Student: How can a binder grip a largely helical surface where glutamates and arginines surround a few nonpolar side chains? The target is a DUF3574 domain-containing protein from an unclassified Methylobacterium.

Target sequence: MKSEIYFGSDMGAGQSVSQQAWEEFLSEVVVPRFPAGLTLLEGLGRGLRSSGPLTRTRILIVIHPSAGDAQARLSEIEADYRKRFGSAGVFHIDQPVRIQQQQ

Starting nanobody, numbered sequentially: EVQLVESGGGLVQPGGSLRLSCAASGRTISKLVMGWFRQAPGKGRELVASISWRGGRIYYPDSVEGRFTISRDNAKRMVYLQMNSLRAEDTAVYYCAAFGFTRENGASFYWGQGTQVTVSS

Co-folded model of the target and the binder:
């Protein structure tokens, strides 16, 4: 299973999730739940309900077994983000994947 | 680098208490989250408590909430885990950890050597 979580940065009223706040969130909430096997990307995006300009979007990618507690840990991450950053959007995609052995 | 040394593990009866200590040395840990993980035989490492370097944010999973208390003393470079109302299921090797993420360094994770906690009658 590949899970992708998109974290918007626009909190409204000209406020944005700062790099420091993002790094604190990663340190306190994400890293301890996924000490290995995480990938982080940054890009520009627009939320599904937004018509405004593109804003910084941060993406957490985790490849995990379908069984186990990874989805529960991801839900905790998303809930904490919403609590910290209010209206900044969170969007979660799950996708079955095969891992091909690298040489 | 950061070096972590745990102490305070041992054998205790169910319902008993233990206090684990973690001494940190090396480079500054003021920007790292400190935490305790445990690993029972045949299982992966499980986070049981964390405390942030900023704002004192504290986390416990449901399995230990109300029984375990994490604290830190940054001046002494110490982290503590007070474990009360211990159960057989709490038997594990307990690891102190320091971890964090910055743009400059990426994810950082430092582990202690572990201290055994055994809860049995």

Tutor: It must cover nonpolar surface without stranding charges away from water. All structures and outcomes here are computed, not measured. Mutations are in the binder, and the residues they touch are the target's. Each step is compared with the parent, the best design so far.

Student: In CDR3, Phe99 rests on Val31 and Pro32, and Phe109 on Val31 and Pro35. What happens to binding with Phe99→His and Phe109→Trp?

Tutor: Predicted binding gets much weaker, with no reliable pose. Histidine's polarity or tryptophan's bulk may suit this nonpolar patch poorly.

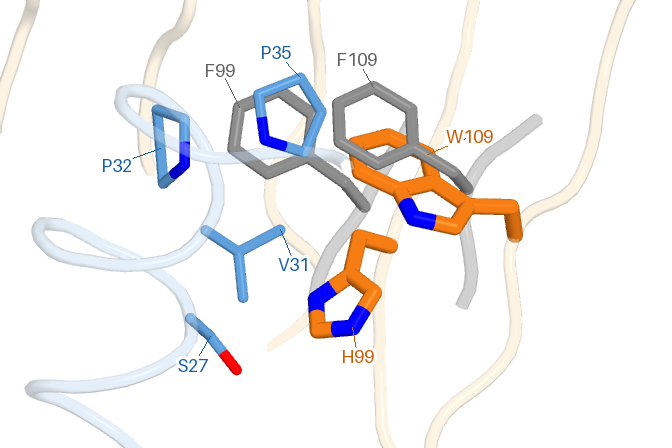
Phe99→His and Phe109→Trp by Ser27, Val31, Pro32 and Pro35, with old side chains gray, new ones orange and target residues blue. Only one of the repeated predictions is pictured each time, with dashes for its possible hydrogen bonds; the text goes by what most predictions agree on, which may be fewer bonds.

Student: CDR3's Gly100 grazes Ser27, and Thr102 grazes Glu23. How do Gly100→Glu and Thr102→Gln alter recognition?

Tutor: Predicted recognition worsens, and the pose is uncertain. Perhaps glutamate crowds the loop or repels the acidic helix.

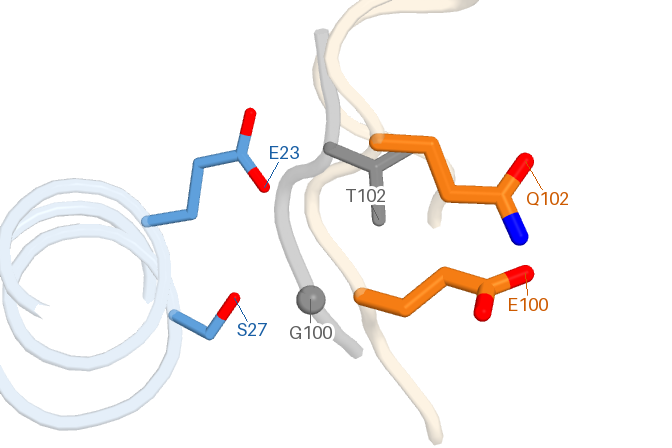
Gly100→Glu and Thr102→Gln near Glu23 and Ser27.

Student: CDR2's Arg54 brushes Glu24. Is Arg54→Lys bad news alongside Phe109→Ile, at the Val31 and Pro35 contact?

Tutor: Yes, binding is predicted to weaken, and no dependable pose emerges. Lysine keeps the charge, so I suspect the missing ring.

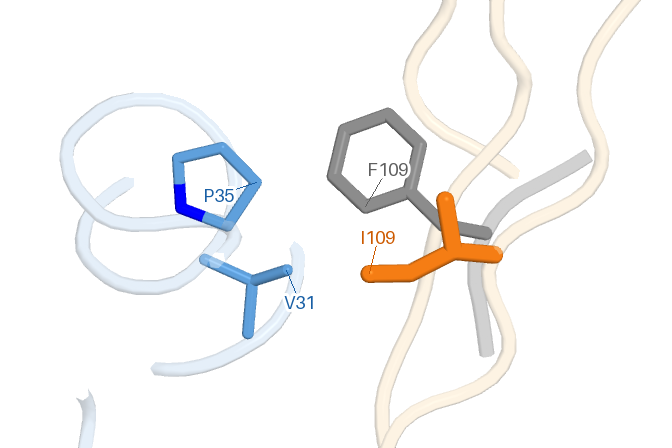
Phe109→Ile beside Val31 and Pro35.

Student: CDR1's Val33 lies against Ser27 and Glu28. Does Val33→Tyr hurt, with Arg54→Tyr near Glu24?

Tutor: No, predicted binding is essentially unchanged, so the parent stays. Tyr33 keeps those contacts and hydrogen-bonds to Glu28, while Tyr54 touches nothing steadily. Small effects may cancel.

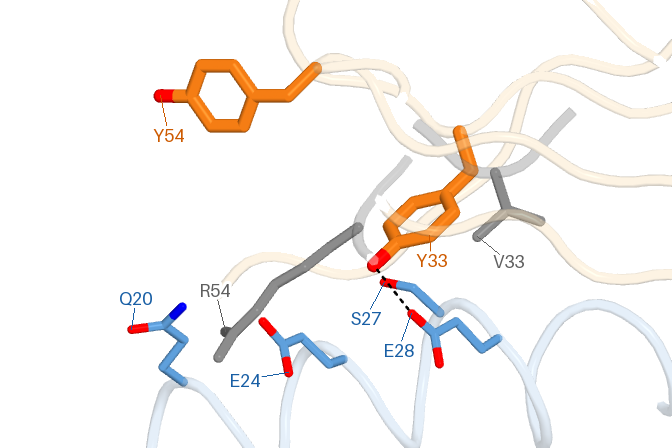
Val33→Tyr and Arg54→Tyr with Gln20, Glu24, Ser27 and Glu28.

Student: CDR3's Arg103 has a backbone hydrogen bond with Glu23. Which way does binding move with Arg103→Ile, plus Phe109→His over Val31 and Pro35?

Tutor: Sharply downward in the prediction, leaving no trustworthy pose. Losing a positive charge near glutamate could matter, as could a polar ring on nonpolar surface.

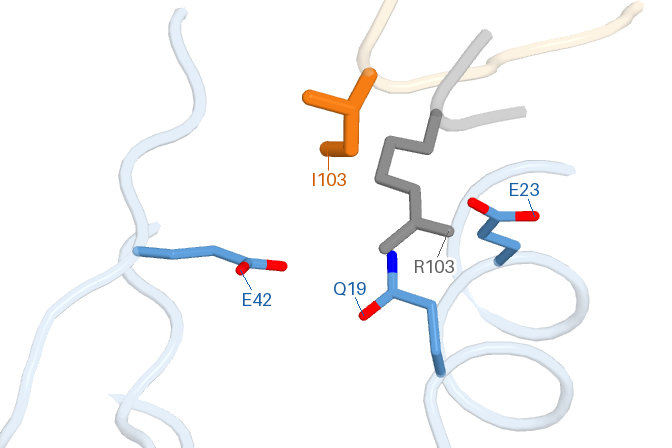
Arg103→Ile with Gln19, Glu23 and Glu42.

Student: Does Val33→Asn, beside Ser27 and Glu28, improve or spoil binding when paired with Ile58→Thr, a CDR2 position without steady contact?

Tutor: The pair improves predicted binding and is carried forward. Asn33 hydrogen-bonds to Ser27, including its backbone, while Thr58 stays clear. An amide plausibly suits that polar spot, though neither mutation is isolated.

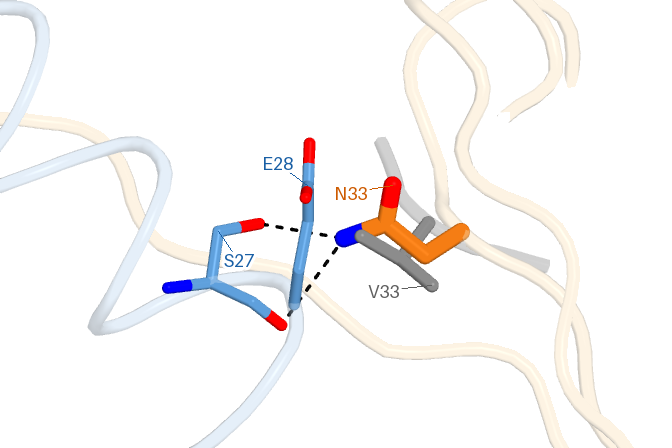
Val33→Asn beside Ser27 and Glu28.

Student: CDR2's Gly55 has no steady contact, and CDR3's Ser108 skims Val31. What happens with Gly55→Arg and Ser108→Tyr?

Tutor: Predicted binding improves, giving a new parent. Neither gains contacts, but the binder's framework Phe37 and Leu47 reach Pro35 and Pro32. Its Asn33 hydrogen bonds and Arg57 salt bridge to Glu28 disappear. A shift toward the prolines may explain the gain.

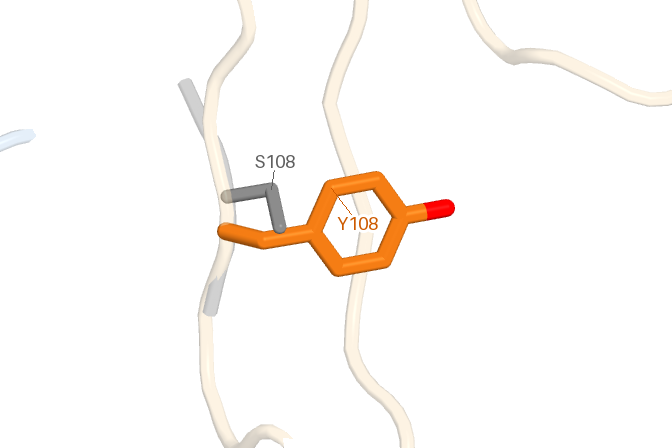
Ser108→Tyr, with no target residue close enough to draw.

Student: CDR3's Phe101 contacts Glu23, Leu26, Ser27 and Leu40, with a backbone hydrogen bond to Ser27. How does Phe101→Leu alter recognition, with Phe109→Ile over Val31 and Pro35?

Tutor: Predicted recognition worsens greatly. Leu101 loses Leu40 and the hydrogen bond, and Ile109 loses Val31. Being nonpolar seems insufficient without a ring's reach.

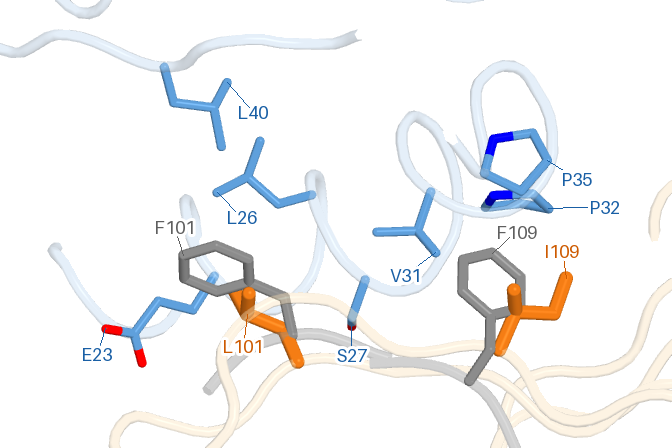
Phe101→Leu and Phe109→Ile with Glu23, Leu26, Ser27, Val31, Pro32, Pro35 and Leu40.

Student: CDR2's Ser52 touches Glu28, and Phe99 covers Val31 and Pro32. Are Ser52→Ala and Phe99→Asn bad news?

Tutor: Yes, very bad for predicted binding. Ala52 keeps its contact, but Asn99 abandons both partners to hydrogen-bond with Ser27's backbone. That probably cannot repay the lost nonpolar burial.

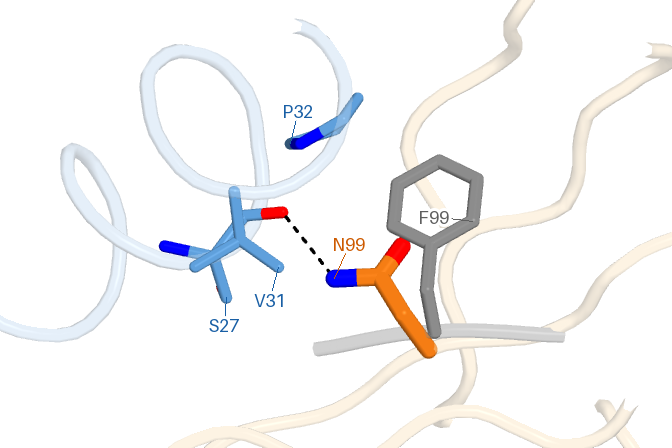
Phe99→Asn with Ser27, Val31 and Pro32.

Student: Asn33 now only brushes Ser27 and Glu28. Does Asn33→His hurt, combined with Phe109→Ile at Val31 and Pro35?

Tutor: Yes, it badly hurts predicted binding. His33 sits closer against its neighbours, but Ile109 again loses Val31. Position 33 tolerated a ring earlier, so isoleucine is the likelier cause.

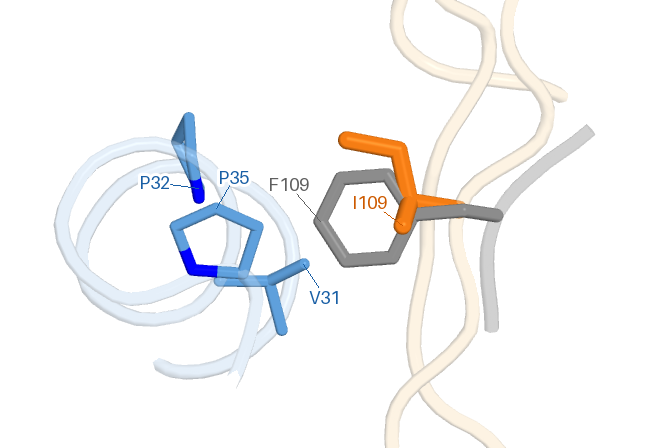
Phe109→Ile with Val31, Pro32 and Pro35.

Student: Which way does binding move with Phe99→Tyr, over Val31 and Pro32, and Phe101→Ser, in the stretch from Glu23 to Leu40?

Tutor: Steeply downward, as modelled. Tyr99 keeps only Pro32, and Ser101 merely grazes Leu26 and Ser27. Serine is probably too small to fill the space.

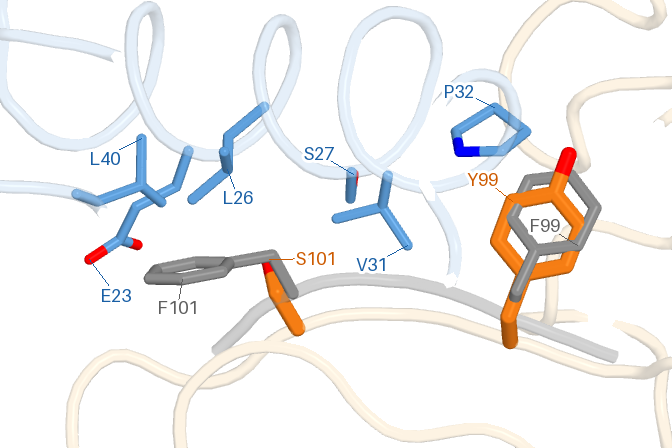
Phe101→Ser and Phe99→Tyr with Glu23, Leu26, Ser27, Val31, Pro32 and Leu40.

Student: Arg54 now forms a salt bridge with Glu24, and Tyr108 skims Val31. Do Arg54→Tyr and Tyr108→Arg improve or spoil binding?

Tutor: They are predicted to spoil it badly. Tyr54 only brushes Glu28, Arg108 has no steady partner, and the binder's Phe37 leaves Pro35. The lost bridge may contribute, or Tyr108 may support the pose indirectly.

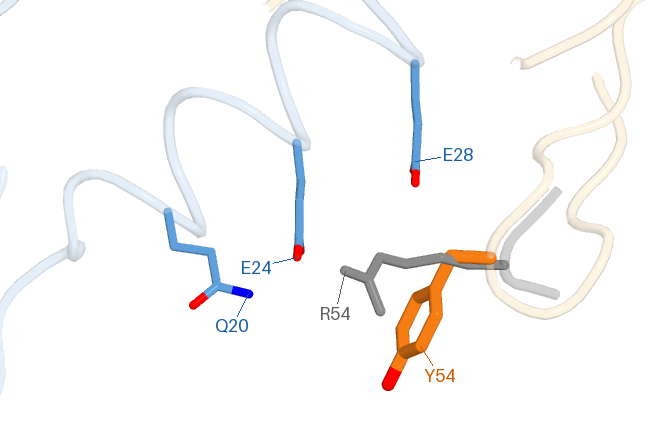
Arg54→Tyr with Gln20, Glu24 and Glu28.

Student: Gly100 grazes Ser27 and Val31, while Arg103 now touches Gln19 and forms a salt bridge with Glu23. What happens with Gly100→Asn and Arg103→Leu?

Tutor: Predicted binding gets much weaker. Asn100 grazes only Ser27, and Leu103 meets Gln19 and Glu23 without pairing the charge. Either that or lost glycine flexibility could be responsible.

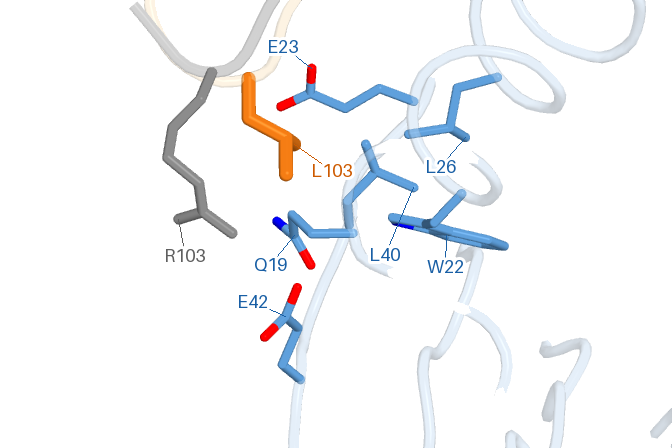
Arg103→Leu with Gln19, Trp22, Glu23, Leu26, Leu40 and Glu42.

Student: How is recognition altered by Arg54→Ser, at the Glu24 bridge, and Phe101→Tyr, against Leu26 and Leu40?

Tutor: Predicted recognition is about unchanged, and the parent stays. Tyr101 preserves phenylalanine's contacts, while Ser54 only skims Glu28. A six-membered ring seems to serve at 101, and the bridge looks dispensable here.

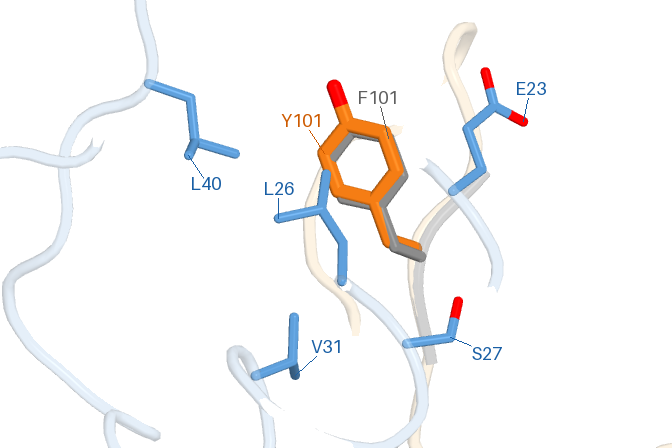
Phe101→Tyr with Glu23, Leu26, Ser27, Val31 and Leu40.

Student: CDR2's Tyr59 lies against Arg33 and Glu76, hydrogen-bonding to the latter. Is Tyr59→Phe bad news, with Phe101→His by Leu26 and Leu40?

Tutor: Yes, predicted binding falls greatly. Phe59 keeps its neighbours but loses the bond. His101 hydrogen-bonds to Glu23 yet misses Leu40, perhaps being too small and polar.

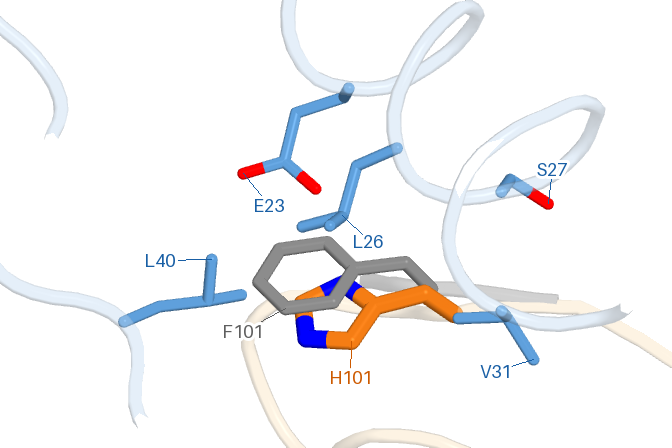
Phe101→His with Glu23, Leu26, Ser27, Val31 and Leu40.

Student: From those same starting contacts, do Tyr59→Arg and Phe101→Val hurt?

Tutor: Yes, severely in the prediction. Arg59 forms a salt bridge with Asp80 but approaches the target's positive Arg84. Val101 keeps only Leu26 and Ser27. Repulsion and poor filling may both contribute.

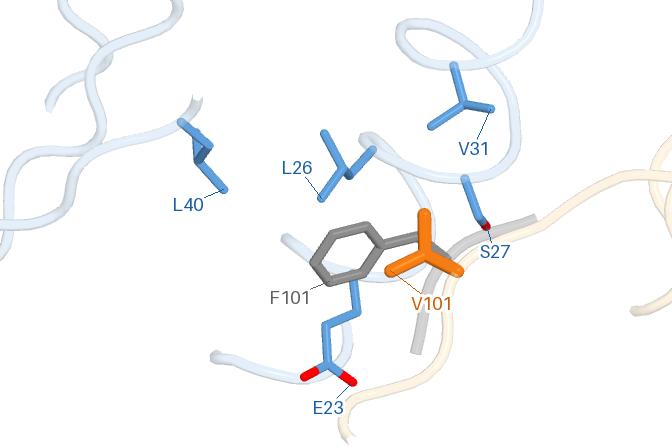
Phe101→Val with Glu23, Leu26, Ser27, Val31 and Leu40.

Student: Which way does binding move with Tyr59→Ile, by Arg33 and Glu76, and Phe109→Gly, by Val31 and Pro35?

Tutor: Far downward, as computed. Ile59 makes only glancing contacts and Gly109 no steady ones, so two likely anchors disappear together.

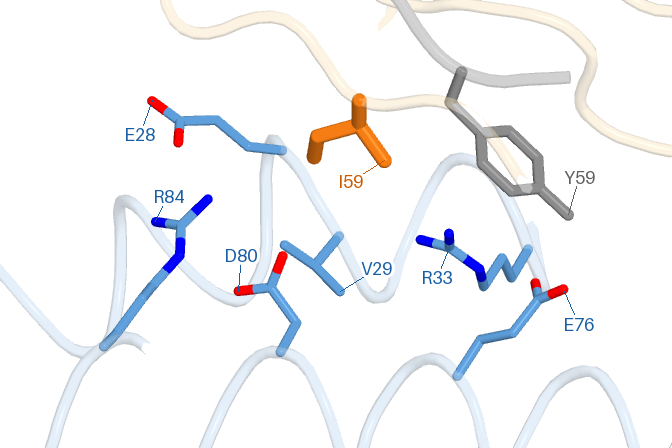
Tyr59→Ile with Glu28, Val29, Arg33, Glu76, Asp80 and Arg84.

Student: In CDR3, Asn105 has no steady contact and Ala107 touches Val31. Do Asn105→Ser and Ala107→Val improve or spoil binding?

Tutor: They improve predicted binding, making this the parent. Ser105 stays clear and Val107 still meets Val31. Valine may cover it better, though the contacts don't settle the cause.

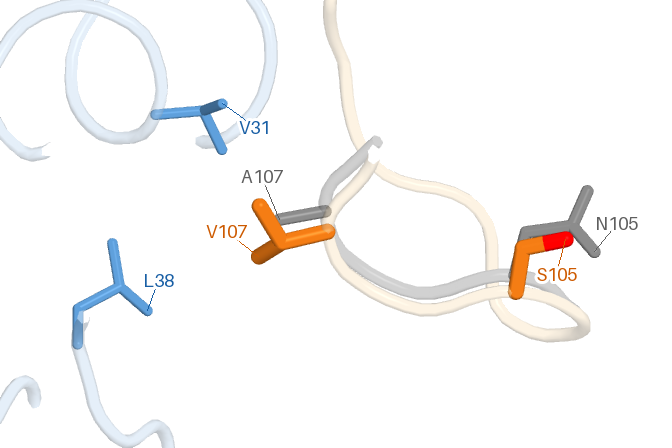
Ala107→Val and Asn105→Ser with Val31 and Leu38.

Student: Asn33 brushes Ser27 and Glu28, and Val107 rests on Val31. What happens with Asn33→Ser and Val107→Asp?

Tutor: Predicted binding gets much weaker, although the contacts persist. Aspartate probably pays heavily for shedding water against nonpolar Val31.

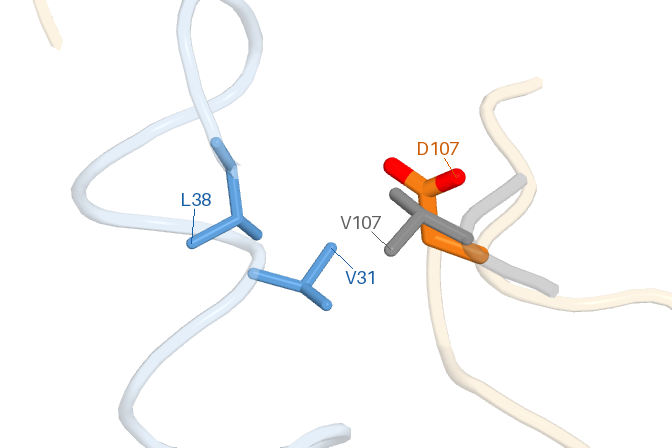
Val107→Asp with Val31 and Leu38.

Student: Which design is best overall?

Tutor: The one carrying Val33→Asn, Gly55→Arg, Ile58→Thr, Asn105→Ser, Ala107→Val and Ser108→Tyr. Its modelled interface is confident, and it is predicted to bind far better than the start.

Final sequence: EVQLVESGGGLVQPGGSLRLSCAASGRTISKLNMGWFRQAPGKGRELVASISWRRGRTYYPDSVEGRFTISRDNAKRMVYLQMNSLRAEDTAVYYCAAFGFTRESGVYFYWGQGTQVTVSS

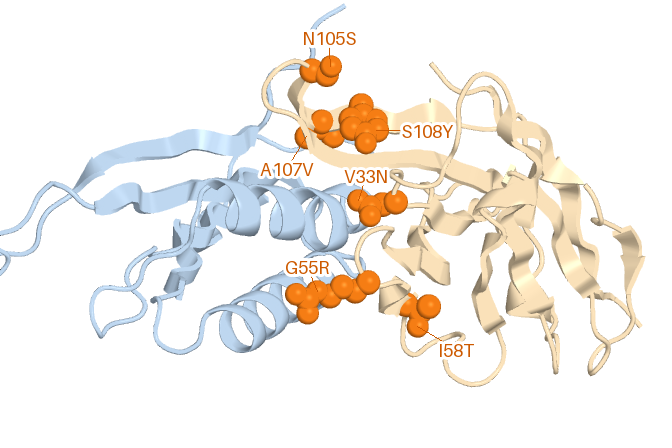
The final complex, target pale blue and binder pale orange, with side chains that differ from the start as orange spheres.

Student: So what does this target want?

Tutor: The predictions favor nonpolar cover for its Val31, Pro32 and Pro35, supplied by the binder's Phe99, Phe109 and Val107 with framework Phe37, Leu47 and Trp111. They favor phenylalanine or tyrosine at binder position 101, reaching Leu26 and Leu40 with a backbone hydrogen bond to Ser27. They also favor keeping the binder's Tyr59 against Arg33 and Glu76, along with Gly100, Arg103 and Tyr108, while its positions 33 and 54 look more tolerant.

They disfavor shrinking the central rings, trading their packing for hydrogen bonds, or placing charge against the target's Val31. Since mutations came in pairs, each position's role remains an inference.